Designing a nanobody against a CARD domain-containing protein

This largely helical site on a CARD domain-containing protein mixes nonpolar side chains with acids and bases. A binder faces the problem of covering greasy surface while accommodating charges that are costly to remove from water.

The target sequence, possibly one domain of the protein, is: MRESFEKQKRLLHDRYGAFSMEDRRRILCYLRKKNILTYRQMERLKHELLRLESKRVQCELDGNEVQAEAVESKILKKKEQFLKVLAQNKK

The starting binder, a 122-residue nanobody, is: QVQLVESGGGSAQPGGSLRLSCAVSGSIFRINIMGWFRQAPGKQRELVARISIGNGEANYADSVKGRFTISRDNGWNTVYLQSNSLKPEDSAVYYCNVVAEDGGGIFPDRYWGQGTQVTVSS

Backbone model:
Amino acid sequence: MRESFEKQKRLLHDRYGAFSMEDRRRILCYLRKKNILTYRQMERLKHELLRLESKRVQCELDGNEVQAEAVESKILKKKEQFLKVLAQNKK
Amino acid sequence: QVQLVESGGGSAQPGGSLRLSCAVSGSIFRINIMGWFRQAPGKQRELVARISIGNGEANYADSVKGRFTISRDNGWNTVYLQSNSLKPEDSAVYYCNVVAEDGGGIFPDRYWGQGTQVTVSS
Repeated sequence: MRESFEKQKRLLHDRYGAFSMEDRRRILCYLRKKNILTYRQMERLKHELLRLESKRVQCELDGNEVQAEAVESKILKKKEQFLKVLAQNKK
Repeated sequence: QVQLVESGGGSAQPGGSLRLSCAVSGSIFRINIMGWFRQAPGKQRELVARISIGNGEANYADSVKGRFTISRDNGWNTVYLQSNSLKPEDSAVYYCNVVAEDGGGIFPDRYWGQGTQVTVSS
């Protein structure tokens, strides 16, 4: 269980590192111009991630590690969704 | 990219004070949350304090309330932890942490510093 989550984090890091900052900006600019629905979906995912990060921080302050880990799992799934869209639009 | 550099750690006597600093630099679009974690040997990392950049709200773990104060420097992306009335239980490596959107405009993510040791003699 813990090992599986740590493996997921490493894989996500590697996939994120496959995109330069210029590549990411280019993809987002392209989507805003040519696929506004996908661009809006990515913006919604960013807002959801921020809300989840804030919730994780609150759980950590409260000392509720079980809830913090549950929120972390949701964060990882949302980051995977975001990166999937980037990968599909690498050009 | 995003870099966090902690300073201000060291040794203190019980009842003493230390002021920790963390400078955040690099390609950053927006910092959303800044905070301090700590980890003692053999224990899990715990959040000590956090500050939300939008409204300036600060929150603390019960174990440090009334003794520690988190603050930030406007315009310099620096967060501080003023640690007063230190106890041996406060001995740990203290890590700066931010939730920020980098300059690439992708998703908000969590970034960590390298840690600074705080040791309170027993």

All structures here are modeled, so every effect on binding is a prediction, not a measurement. Numbering runs sequentially along each chain rather than by an antibody scheme. Replacements are always in the binder, whose variable loops are CDR1, CDR2 and CDR3.

In trial 1, predicted binding by the N32H+R50Y+V99I+R110D variant surpasses that of the starting design. Binder Tyr50 keeps arginine's hydrogen bond to target Gln58 and extends the packing from Val57 to Gln58 and Leu61. Binder Asp110 trades a salt bridge with target Glu60 for one with Lys9, removing a positive charge beside Arg56 but placing a negative one near Glu53. Either change may help, and all four carry forward as the current lead.

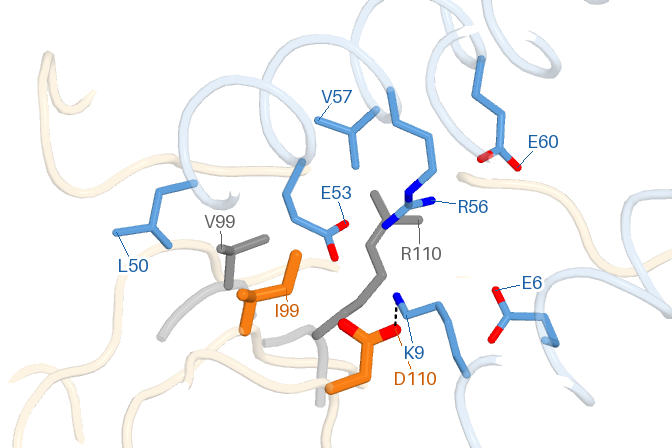
R110D and V99I near target Lys9, Glu53 and Arg56, with old side chains gray, new ones orange and target residues blue. Each close-up shows one of several predicted models, with close polar atoms joined by dashes; only those that persist from model to model count as bonds in the text.

In trial 2, the modeled interaction made by Y50W+I99V+D102F+I106N loses much strength against the current lead. No reliable pose emerges. Plausibly, binder Phe102 sacrifices the salt bridge to target Arg24, while polar Asn106 poorly replaces an isoleucine lying against target Leu28, Met42 and Phe82.

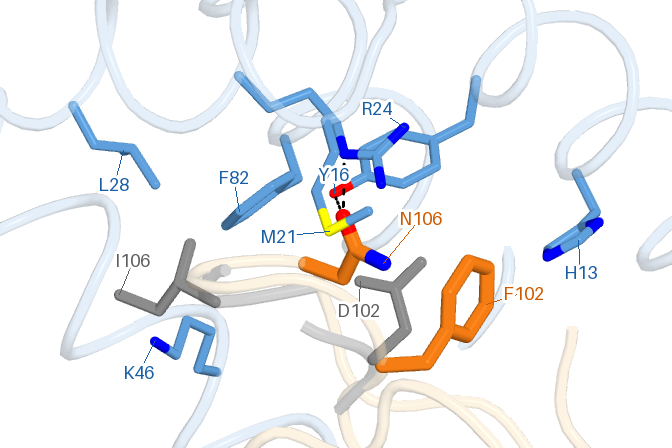
I106N and D102F with target Arg24, Leu28 and Phe82.

Incorporating G105V+I106V in trial 3 is expected to reduce affinity. Binder Val106 retains only target Phe82 among isoleucine's partners, and binder Val105 just grazes target Leu28. A nearby backbone hydrogen bond to target Arg25 disappears, perhaps because losing glycine restricts the loop.

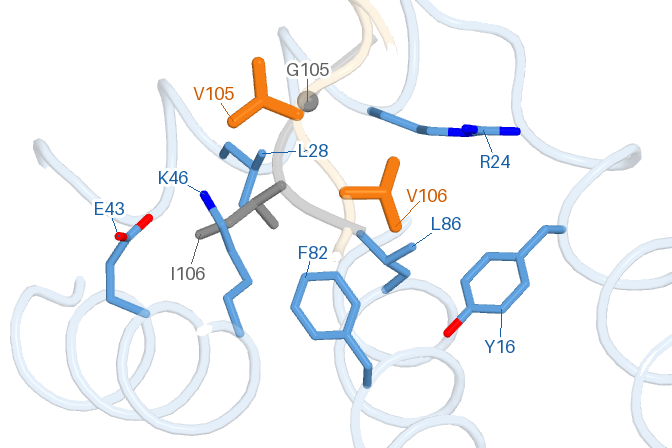
I106V and G105V with target Leu28 and Phe82.

With D102R+D109Y+D110S+Y111A applied in trial 4, predicted binding is greatly reduced. The variant cannot be placed confidently, but the three acids it removes formed salt bridges with target Arg24, Lys79 and Lys9, suggesting a loss of charge complementarity.

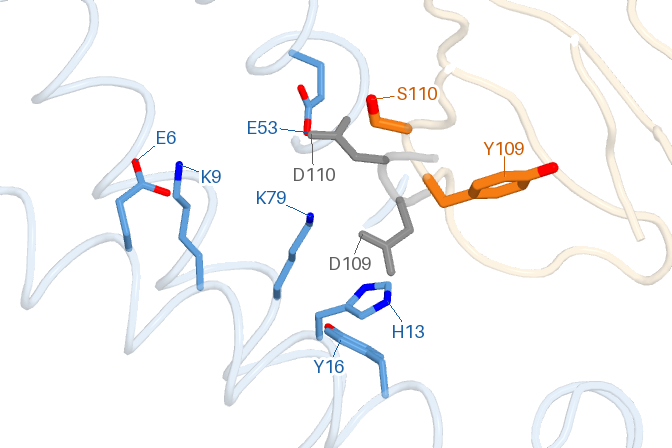
D110S and D109Y with target Lys9, His13 and Lys79.

In trial 5, computed binding by S52I+E101F+G104W+I106V surpasses that of the current lead. Binder Phe101 exchanges a salt bridge with target Lys46 for packing against Leu50. The new tryptophan covers target Met21 and Arg25, which glycine hardly reached, and binder His32 gains hydrogen bonds to target Ser54 and the Leu50 backbone. Burying more nonpolar surface may explain the gain. All four carry forward, including I106V, which also appeared in a losing combination.

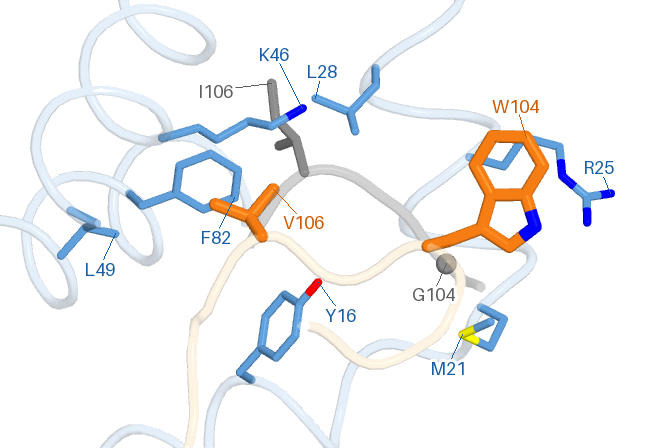
I106V and G104W with target Tyr16, Met21, Arg25 and Phe82.

In trial 6, the predicted interaction made by H32Y+D102Q+W104Y+V106M weakens sharply. Binder Tyr32 still touches target Leu50 but lacks both of histidine's hydrogen bonds. Binder Tyr104 leaves target Met21 and Arg25 to hydrogen-bond with target Arg32 and Tyr39, and the new contacts apparently fail to compensate.

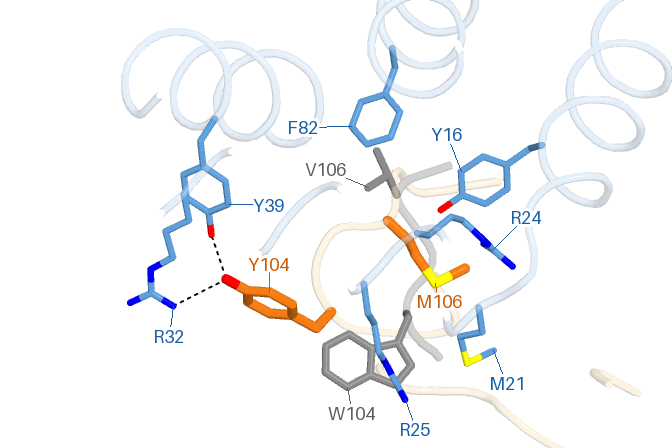
V106M and W104Y with target Tyr16, Met21, Arg32 and Tyr39.

Incorporating Y50R+I99V+V106I+D110R in trial 7 is predicted to reduce affinity greatly. These reversions leave the pose uncertain. They remove the tyrosine lying across target Val57, Gln58 and Leu61 and reverse the charge paired with target Lys9 and Arg56, both plausible costs.

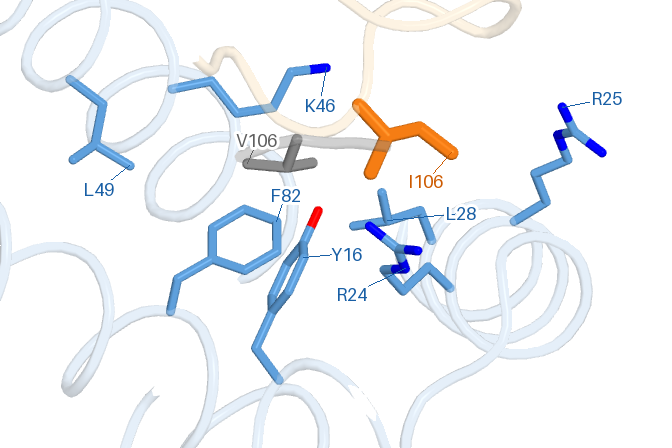
V106I with target Tyr16, Lys46 and Phe82.

With Y50S+V106E applied in trial 8, modeled binding is much reduced. Small binder Ser50 scarcely reaches target Val57 and Leu61, while binder Glu106 contacts target Leu28 instead of Lys46 and Phe82. Lost packing at both patches is a likely cause.

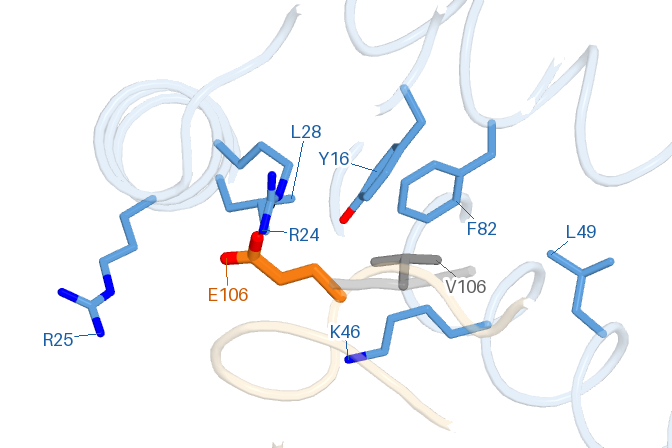
V106E with target Leu28, Lys46 and Phe82.

In trial 9, predicted binding by Y50L+F101D+V106L+F107M trails far behind the current lead. Binder Leu50 keeps only target Val57, and binder Met107 loses the ring's contacts with target His13 and Leu83. Binder Asp101 leaves target Leu50 to pair with Lys46, which seems insufficient to offset removing three aromatic rings.

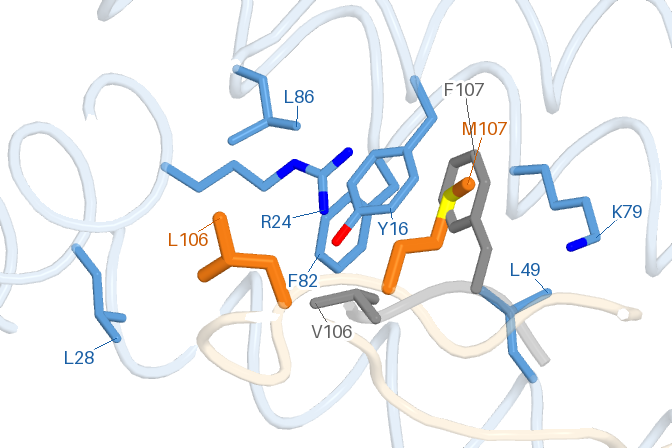
F107M and V106L with target Tyr16, Lys79 and Phe82.

In trial 10, the computed interaction made by Y50R+F101D+W104G+G105Y loses a great deal of strength. Without a dependable pose, the main clue is what disappears: rings that covered target Val57, Leu50 and Met21.

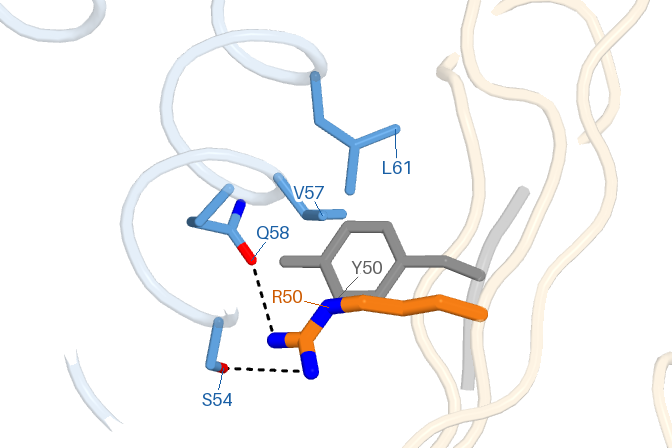
Y50R with target Val57, Gln58 and Leu61.

Incorporating F101W+G105A+F107I+D109P in trial 11 is expected to cut affinity severely. The binder shifts, and its Ile107 meets target Lys9, away from the cluster around Tyr16, Phe82 and Leu83 that held phenylalanine. Binder Pro109 loses aspartate's bonds to target Lys9 and His13. The replaced residues may help anchor CDR3.

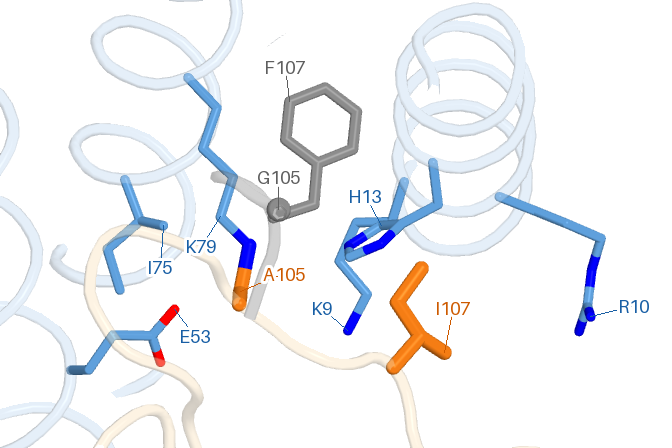
F107I and G105A with target Lys9, His13 and Lys79, the old binder laid onto the new pose.

With F101Y+D110Y applied in trial 12, predicted binding falls steeply. No trustworthy pose results. Binder Tyr110 cannot reproduce the salt bridges to target Lys9 and Arg56, and the hydroxyl added at binder position 101 may be unwelcome beside target Leu50.

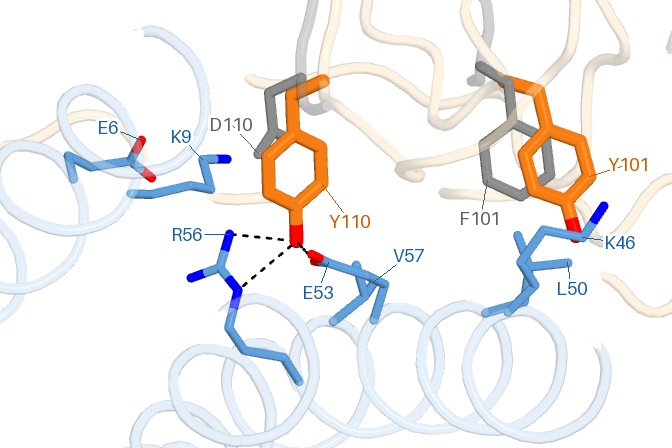
D110Y and F101Y with target Lys9, Leu50 and Arg56.

In trial 13, modeled binding by F29S+G103L exceeds that of the current lead. Neither new residue touches the target steadily, and the old glycine only brushed target Met21. Binder Trp104 gains a backbone hydrogen bond to target Arg24 as binder Val106 loses one to target Tyr16. These contacts do not explain the gain. Both replacements carry forward.

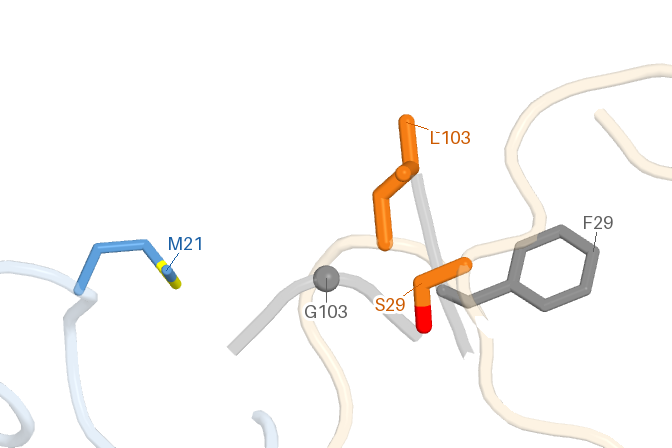
G103L and F29S with target Met21.

In trial 14, the predicted interaction made by I33F+Y50W+I52M+I99P is far weaker. The pose is unresolved. Larger rings may crowd the target helix around Ser54 and Val57, and proline may distort CDR3 where isoleucine rested against target Glu53.

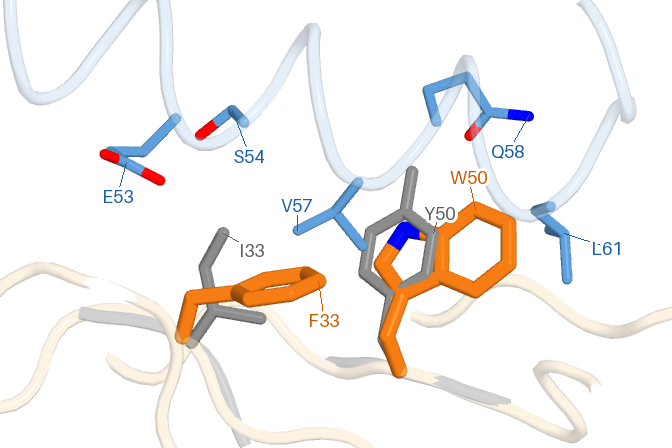
Y50W and I33F with target Ser54, Val57 and Gln58, the variant laid onto the earlier design's pose.

Incorporating F101I+P108Y+D109Y+D110E in trial 15 is predicted to lower affinity greatly. The new contacts are uncertain. In the current lead, binder Pro108 fits against target Leu49 and Glu53, and binder Asp109 pairs with target Lys9 and Arg10. Bulky, neutral tyrosines probably suit neither role.

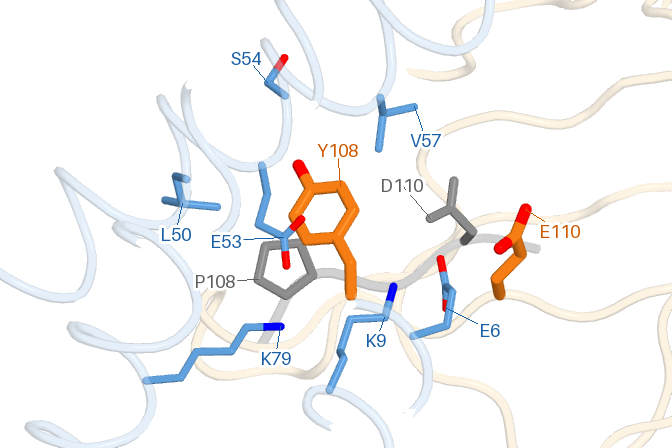
P108Y and D110E with target Lys9, Glu53 and Lys79.

With I33V+I52V+V106L+D110E applied in trial 16, computed binding is much reduced. Binder Glu110 preserves both salt bridges, but binder Val33 loses target Val57, and binder Leu106 exchanges target Lys46 and Phe82 for Leu28. Even conservative replacements can apparently spoil the fit.

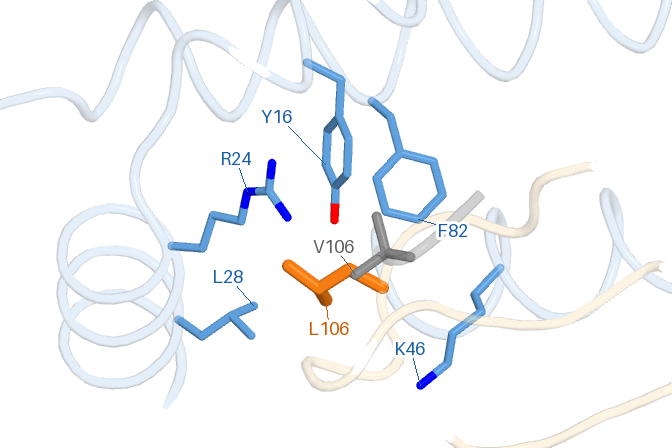
V106L with target Leu28, Lys46 and Phe82.

In trial 17, predicted binding by I99V+F101E+V106I+D110R trails that of the current lead. Binder Glu101 and Arg110 recover their original salt bridges to target Lys46 and Glu60. However, the pose shifts, the arginine sits near positive target Arg56, and binder His32 and Tyr50 lose their hydrogen bonds, which may outweigh the recovery.

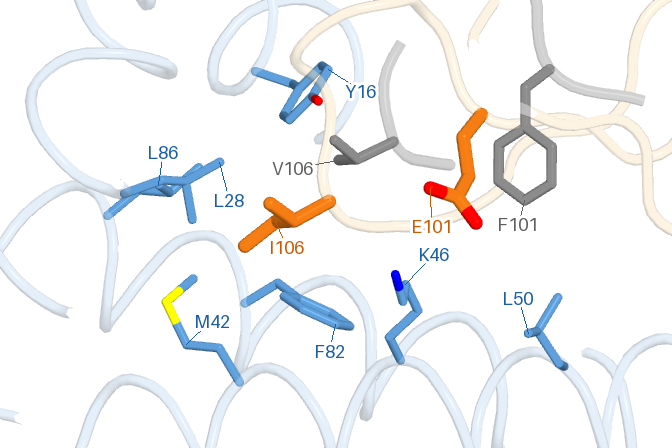
V106I and F101E with target Lys46, Leu50 and Phe82.

In trial 18, the modeled interaction made by G105Y+D109H loses much of its strength. Binder Tyr105 adds packing against target Tyr16 and Gly17. Binder His109 stays on target His13 but forfeits the salt bridges to Lys9 and Arg10, a plausible cost that cannot be separated from losing glycine.

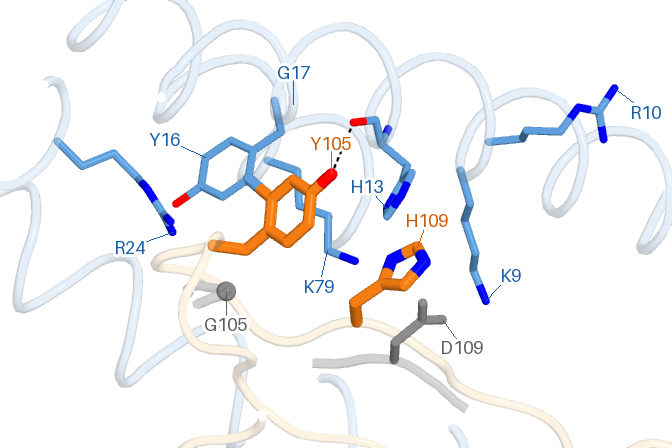
D109H and G105Y with target Lys9, Arg10, His13 and Tyr16.

Incorporating I52L+I99F+D109E+D110S in trial 19 is expected to reduce affinity sharply. Binder Phe99 adds contact with target Leu50, but neither binder Glu109 nor Ser110 retains a salt bridge. Since glutamate keeps the charge, geometry presumably matters too.

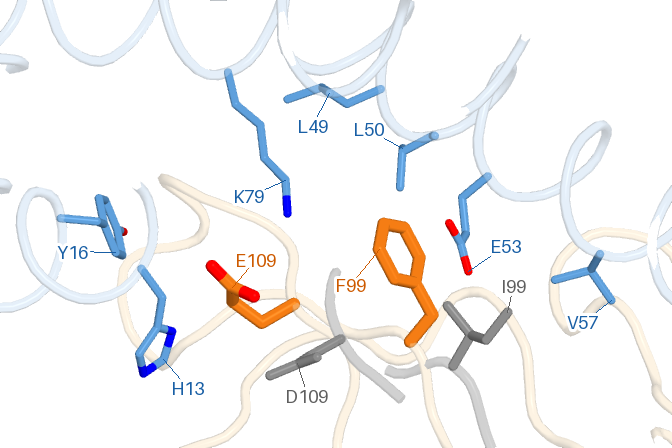
D109E and I99F with target His13, Leu50 and Glu53.

The best design overall comes from trial 13 and also carries the replacements of trials 1 and 5. It has a confidently modeled interface and is predicted to bind far better than the start. Its sequence is: QVQLVESGGGSAQPGGSLRLSCAVSGSISRIHIMGWFRQAPGKQRELVAYIIIGNGEANYADSVKGRFTISRDNGWNTVYLQSNSLKPEDSAVYYCNVIAFDLWGVFPDDYWGQGTQVTVSS

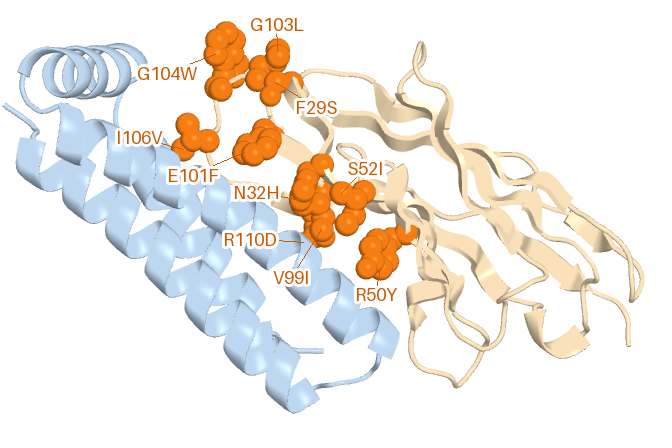
The final complex, with the target pale blue, the binder pale orange and side chains that differ from the start as orange spheres.

The predictions favor a CDR3 that combines nonpolar packing with well-placed acids. Binder Phe107 supplies a ring among target Tyr16, Leu49, Phe82 and Leu83, flanked by the binder's compact Val106 and Pro108. Aromatics at binder positions 101 and 104 cover target Leu50 and Met21. Short acids at binder positions 109 and 110 meet target Lys9, Arg10 and Arg56, despite nearby Glu6 and Glu53.

Along the target helix from Leu50 to Leu61, the models favor hydrogen-bonding rings at binder His32 and Tyr50, supported by its nonpolar Ile33 and Ile99 and framework Phe37 and Leu47. They disfavor combinations that remove the aspartate pair, strip away the contacting rings, enlarge binder Gly105 or make binder position 106 polar. Because every trial changes several residues, each single-position preference remains an inference.